# Tuning a minibinder against a DUF2237 protein

The target is a bacterial DUF2237 domain-containing protein.

Target sequence: MADRNVLGGPLDPCGTEPLTGFYRDGCCSTGPQDLGRHTICGVVTAEFLAHQRSIGNDLSTPMPAYRFPGLVPGDRWCVTALNWLRAHEDGHACPVVLASTHEATLESVPLEVLRQYAVDVPDDLTDL

Starting binder sequence: RSIYEKVYDVLAKRFGKDSKIVNFFLNFQELMGEEFTEEDLKVFKEMFPDYADELDILRPFVQ

The predicted pose of the binder on its target:
């Protein structure tokens, strides 16, 4: 099946500035080589960035060798599902874009947990 | 097996699968190319200078 999001629709792009995604295409696509499972499109916050640094995932410091500029609050990034879940368990998770979050995330993180942080919940979610 | 599965196995065996080194690898894998390079090894050593000599266990993978 082509890539689908956690809502059952086609996977939307996550972001390109900074460019994210395991395949460097702005999408939180995944495959057998993606050992980290970079499937959650997160809107990073200062709190999330500090938490990620504390567990060995410093997303704030530029890494010029990789053309990685470092993230600032508000940036979109395809974060690893287990590190996002760890942040949720520790009370520091960032908001997520469900339409841009790959369905494979559900193997590790239930939809009801992701929904608590969704920025793209429609005003009419009770409809149809 | 991909080169990254081999690198993961070596790092997890030496440092533990819950170590900061393994977590760094898993999270930043998306920024590495299809081959493991001398620049990748330098980044590891820069991020974990206390383990720089020990990180030479990755040198056989360097293209």
């Amino acid at each position: 099946m082509a890539d689908r999001n956690v809502l059952g629709g086609p996977l939307d792009p996550c972001g390109t500035e900074p460019l994210t995604g395991f395949y460097r295409d702005g999408c939180c696509s995944t495959g057998p080589q993606d050992l980290g499972r970079h499937t959650i499109c997160g809107v990073v916050t200062a709190e999330f960035l500090a938490h990620q640094r504390s567990i060995g995932n410093d997303l704030s410091t530029p890494m010029p060798a990789y053309r990685f500029p470092g993230l600032v609050p508000g940036d979109r990034w395809c974060v690893t599902a287990l590190n996002w879940l760890r942040a949720h368990e520790d009370g520091h998770a960032c908001p997520v874009v469900l339409a841009s979050t790959h369905e494979a995330t559900l193997e590790s993180v239930p939809l009801e947990v992701l929904r608590q942080y969704a920025v793209d919940v429609p005003d009419d979610l009770t409809d149809l | 097996r991909s080169i990254y599965e081999k690198v993961y196995d070596v790092l997890a065996k030496r440092f533990g699968k819950d170590s900061k080194i393994v977590n760094f690898f898993l999270n930043f894998q998306e920024l590495m190319g299809e081959e493991f390079t001398e620049e990748d090894l330098k980044v590891f050593k820069e991020m974990f200078p206390d383990y720089a000599d020990e990180l030479d266990i990755l040198r056989p993978f360097v293209q």

All structures and binding effects described here are computed predictions, not laboratory measurements.

## The contacts around target L35 and I55

Binder E5, in helix 1, rests against target L35. What's the verdict on E5P?

Prediction: Favourable, with better modelled binding. Proline only grazes target L35, and a few helix 2 contacts disappear, so the contacts don't explain the gain. E5P enters the working design.

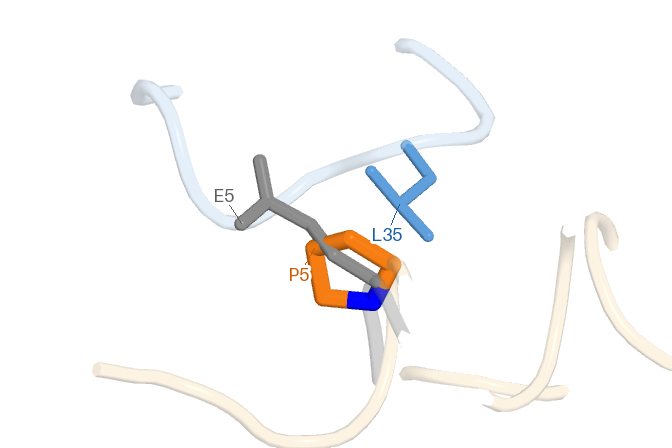
E5P beside target L35, with the old side chain gray, the new one orange and the target residue blue. Dashes in these pictures mark polar contacts in a single prediction; the discussion ignores those that don't recur across predictions.

Binder L26, in helix 2, lies against target L35 and G36, and its backbone hydrogen-bonds to target H38. Does binding survive L26A intact?

Prediction: No, it is expected to weaken. No reliable bound arrangement emerges, so the new contacts are unknown. Alanine is probably too short to cover this patch.

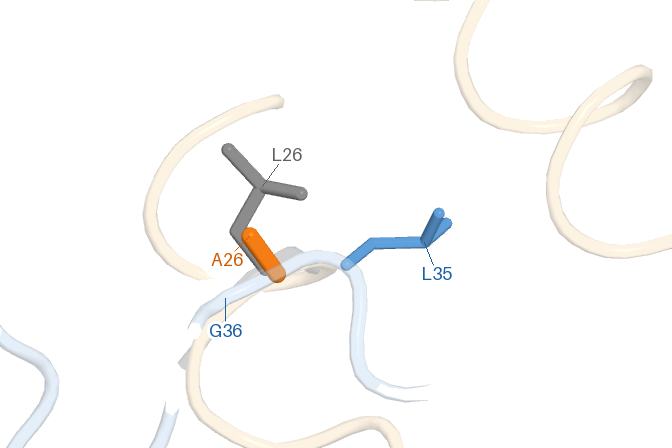
L26A with target L35 and G36.

Binder N23, in helix 2, hydrogen-bonds to the target's N83 and I55 backbone. Give a verdict on N23K: tighter, looser, or same binding?

Prediction: Much looser, and the binder cannot be placed with confidence. Asparagine's compact amide can both donate and accept hydrogen bonds, a role that a long, charged lysine likely cannot fill.

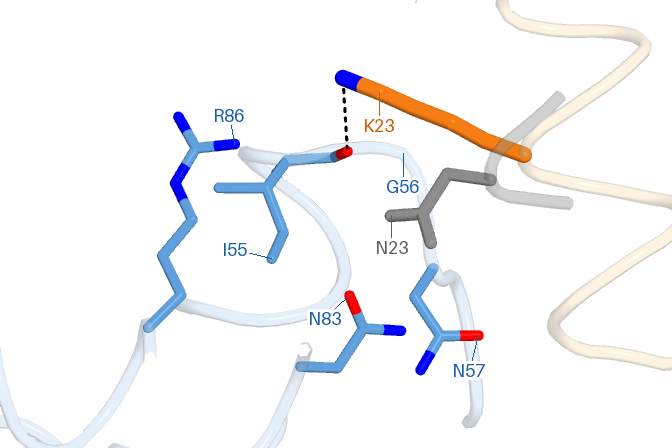
N23K with target I55, N57, N83 and R86.

## Helices 2 and 3 near target M63 and L35

Binder M47, in helix 3, has no lasting contact with the target. What's the verdict on M47R?

Prediction: Favourable, as computed binding improves. Arginine reaches target D58 and M63 and hydrogen-bonds to the D58 backbone. Its length and polar tip appear to give helix 3 a hold on this loop. The working design becomes E5P/M47R.

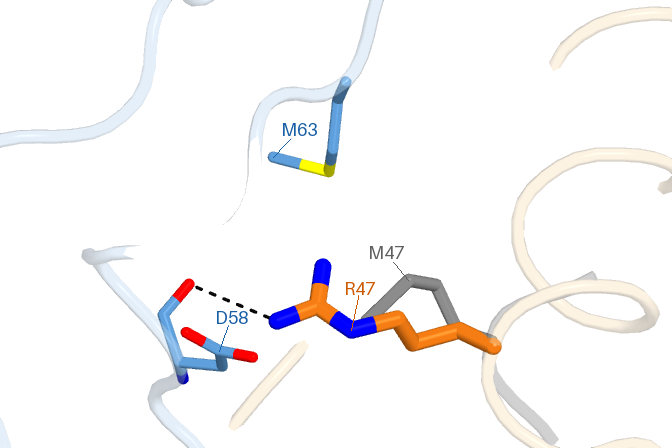
M47R with target D58 and M63.

Binder F44, also in helix 3, likewise lacks a consistent target contact. Does binding survive F44L intact?

Prediction: No, it weakens in the model. Leucine doesn't engage the target either, and binder F25 loses touch with target L35. The ring may support the interface from within the binder.

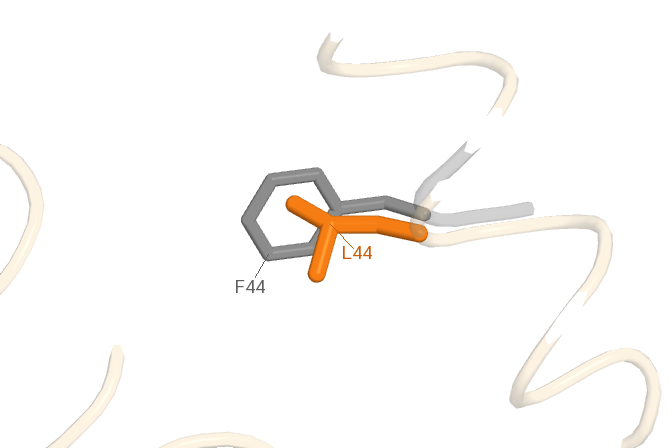
F44L, with no target residue near enough to draw.

Binder F28, in helix 2, nestles among target L59, M63 and F68. Is binding tighter, looser, or the same with F28L?

Prediction: Looser. Leucine keeps target M63 and meets Y66 but leaves L59 and F68. Binder E30 gains hydrogen bonds to target T20, G21 and R24, which apparently cannot offset poorer filling of the hydrophobic pocket.

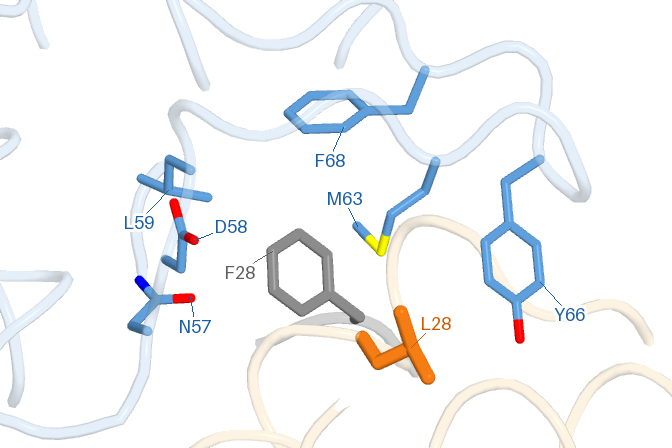
F28L with target L59, M63, Y66 and F68.

Binder L26 covers target L35 and G36 and bonds through its backbone to H38. What's the verdict on L26M?

Prediction: Unfavourable, with weaker computed binding. Methionine covers the same patch and binder K20 reaches target I55, but the bond to target H38 is lost. Leucine's branched shape may seat the helix better.

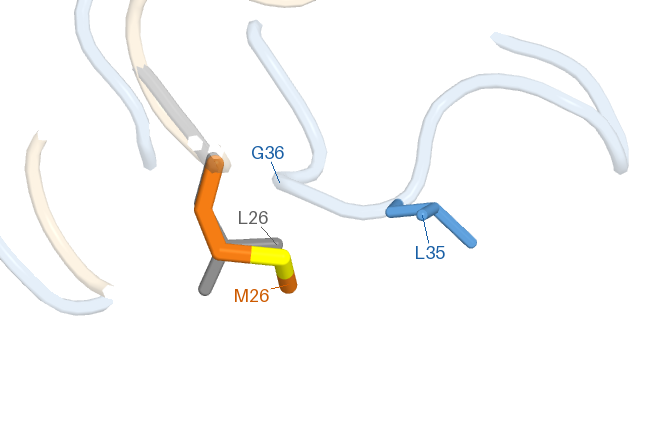
L26M with target L35 and G36.

## The target loop and helix from D58 to Y66

Binder D40, in helix 3, hydrogen-bonds to target Y66. Does binding survive D40F intact?

Prediction: No, it is expected to weaken sharply. Phenylalanine leans on target Y66 and bonds to it through the binder backbone. Binder T37, V43 and R47 gain contacts, while F25 loses target L35. The extra packing seems a poor substitute for aspartate's carboxylate.

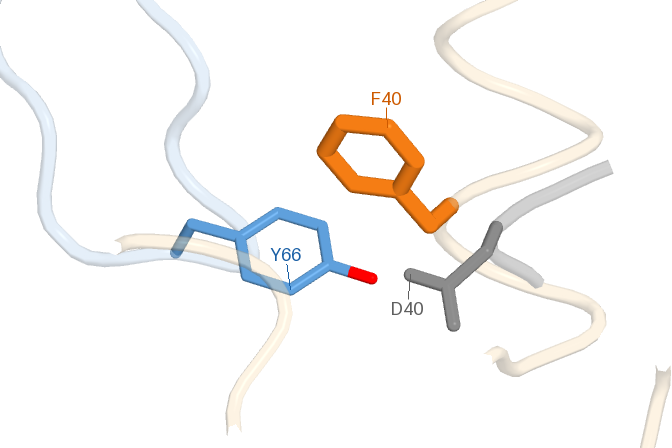
D40F with target Y66.

Neighbouring binder E39 makes no stable target contact in the working design. Give a verdict on E39K: tighter, looser, or same binding?

Prediction: Tighter. Lysine lies along target A65 and Y66, and binder K20 picks up target I55. The longer hydrocarbon stem may suit this surface, though the charge reversal could also contribute. The working design becomes E5P/E39K/M47R.

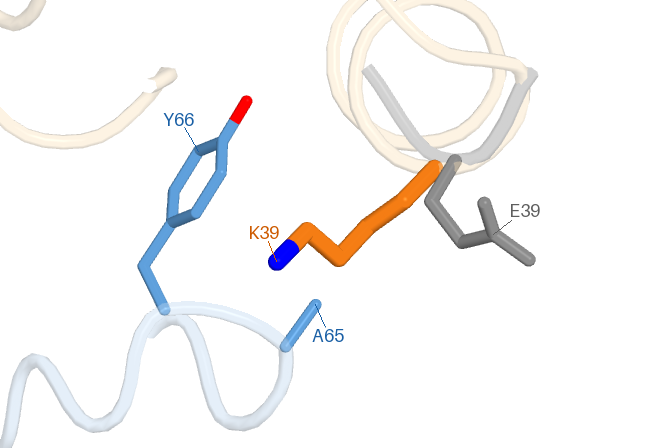
E39K with target A65 and Y66.

Binder F24, in helix 2, sits against target M63. What's the verdict on F24W?

Prediction: Unfavourable, as modelled binding weakens. Tryptophan still meets target M63, so the contacts offer no explanation. Its larger ring may be harder to accommodate.

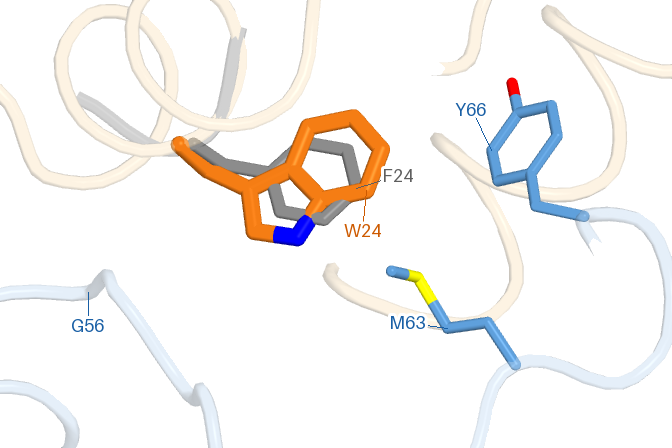
F24W with target G56, M63 and Y66.

Binder R47 hydrogen-bonds to the target backbone at D58 and T61 and touches D58 and M63. Does binding survive R47P intact?

Prediction: No, computed binding falls steeply. Proline holds none of these contacts. It lacks arginine's reach and hydrogen-bond donors, and may also distort helix 3.

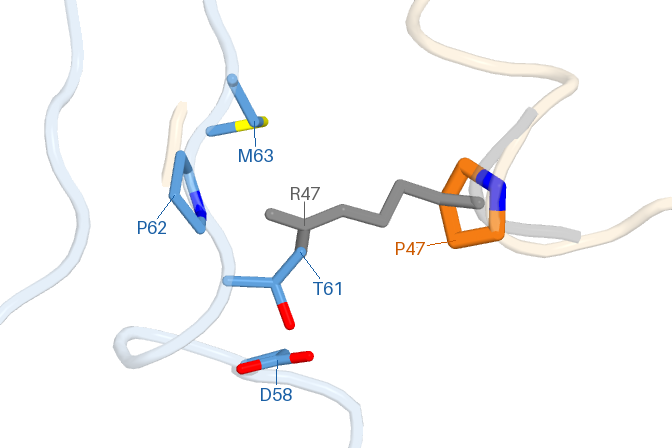
R47P with target D58, T61 and M63.

## Backbone groups and aromatic rings across the site

Binder Q29, in helix 2, touches target F22 and L35 and hydrogen-bonds to the target backbone at Q33 and L35. Is binding tighter, looser, or the same with Q29Y?

Prediction: Far looser. Tyrosine keeps those partners and binder M32 gains target Y66, but binder F25 loses target L35 and binder L26 loses target G36. The bulky ring plausibly pushes its neighbours off the loop.

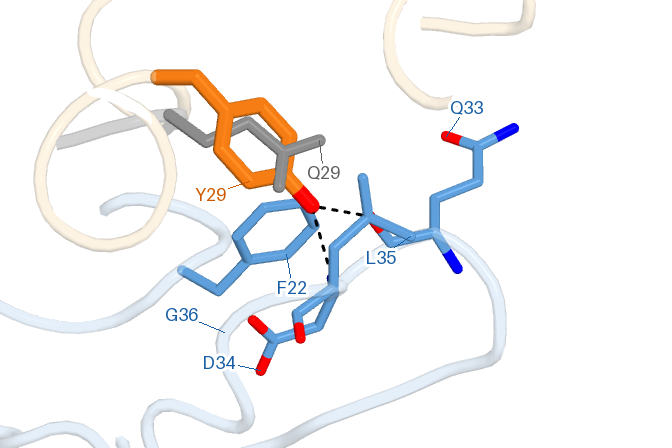
Q29Y with target F22, Q33 and L35.

Binder R47 spans target M63 and the backbone of D58 and T61. What's the verdict on R47Y?

Prediction: Strongly unfavourable, with much weaker modelled binding. Tyrosine retains only the contact with target M63. Bulk alone seems insufficient without arginine's bonds to the loop backbone.

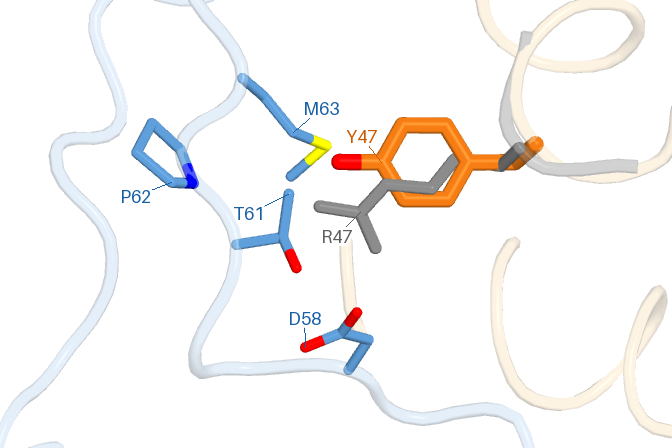
R47Y with target D58, T61 and M63.

Binder D40 now both rests against and hydrogen-bonds to target Y66. Does binding survive D40Y intact?

Prediction: No, a large loss is expected. Tyrosine touches target Y66, as binder F28 and M32 now do, but the hydrogen bond is gone. Together with D40F, this trial suggests that a small acceptor suits the position better than a ring.

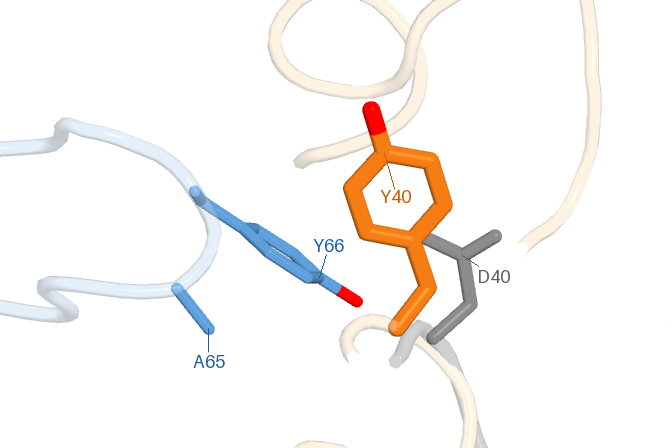
D40Y with target A65 and Y66.

Binder F28 is now surrounded by target D58, L59, M63 and F68. Give a verdict on F28Y: tighter, looser, or same binding?

Prediction: Much looser. Tyrosine stays against target L59, M63 and F68 and adds a hydrogen bond to the D58 backbone. Stripping water from its hydroxyl and fitting it into this pocket probably costs more than the bond returns.

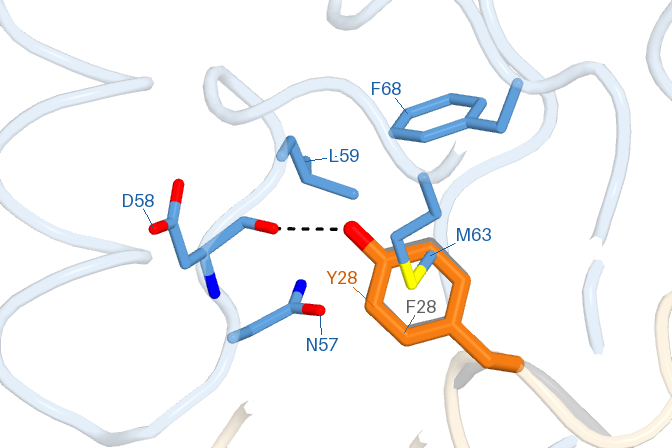
F28Y with target D58, L59, M63 and F68.

Binder R47 lies across target D58 and M63, bonding to the backbone at D58 and T61. What's the verdict on R47N?

Prediction: Unfavourable, with weaker computed binding. Asparagine merely brushes target M63. It can donate hydrogen bonds, but is likely too short to deliver them to the loop.

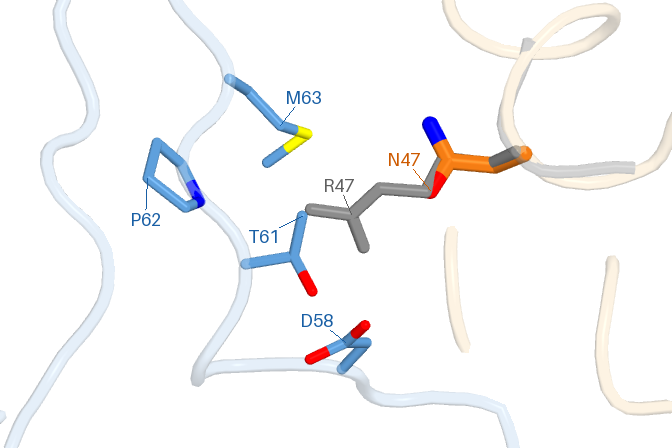
R47N with target D58, T61 and M63.

## Helix 2 beside target R24

Binder E30 touches target F22, R24 and H38, with a salt bridge to R24 and a hydrogen bond to H38. Does binding survive E30G intact?

Prediction: Yes, modelled binding is about unchanged. Glycine only skims target F22 and R24, while binder K20 loses target I55 and binder L31 loses target F68. Glutamate's polar bonds may do little more than repay the cost of shedding water. The working design keeps E30.

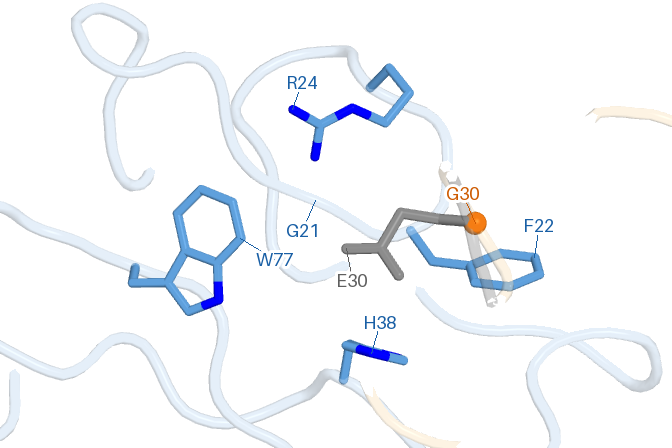
E30G with target F22, R24 and H38.

Binder L31 fits against target R24, Y66 and F68. Is binding tighter, looser, or the same with L31Q?

Prediction: Looser. Glutamine keeps only target Y66, and binder E30 loses its packing against target H38. A polar amide probably suits these aromatic neighbours less well than leucine does.

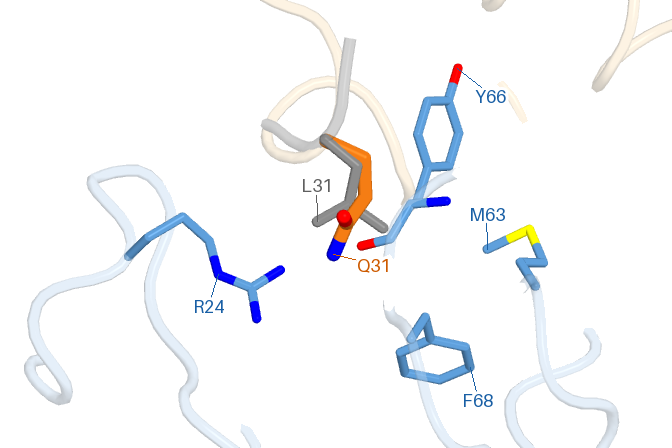
L31Q with target R24, Y66 and F68.

## The whole interface

The best design is E5P/E39K/M47R, predicted to bind far better than the starting binder, with a confidently modelled interface.

Final binder sequence: RSIYPKVYDVLAKRFGKDSKIVNFFLNFQELMGEEFTEKDLKVFKERFPDYADELDILRPFVQ

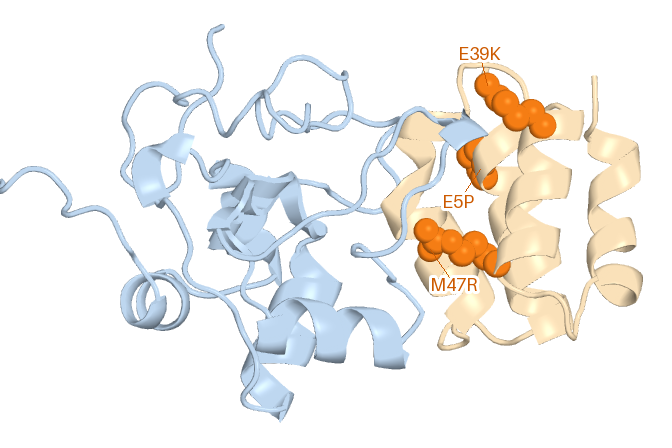
The final complex, with the target pale blue, the binder pale orange and the mutated side chains as orange spheres.

What does this target want from a binder?

Along binder helix 2, the predictions favour closely fitted hydrophobic side chains: F28 among target L59, M63 and F68, F24 on target M63, L26 over target L35 and G36, and L31 beside target Y66 and F68. They also favour amides at binder N23 and Q29, which bond to the target backbone. Binder N27 bonds to target H38 and N57, though no trial tests it.

On binder helix 3, they favour a long donor, R47, for the target backbone at D58 and T61, a small acceptor, D40, for target Y66, and K39 along target A65 and Y66. Binder P5 helps for unclear reasons, F44 seems to matter indirectly, and E30 appears dispensable despite its salt bridge.

The predictions argue against rings at binder positions 29 and 40, lysine at 23, added polarity at 28 and 31, and giving up arginine at 47. Even conservative mutations at binder positions 24, 26, 28 and 44 weaken modelled binding, which suggests that the right shape matters more here than simply adding contacts.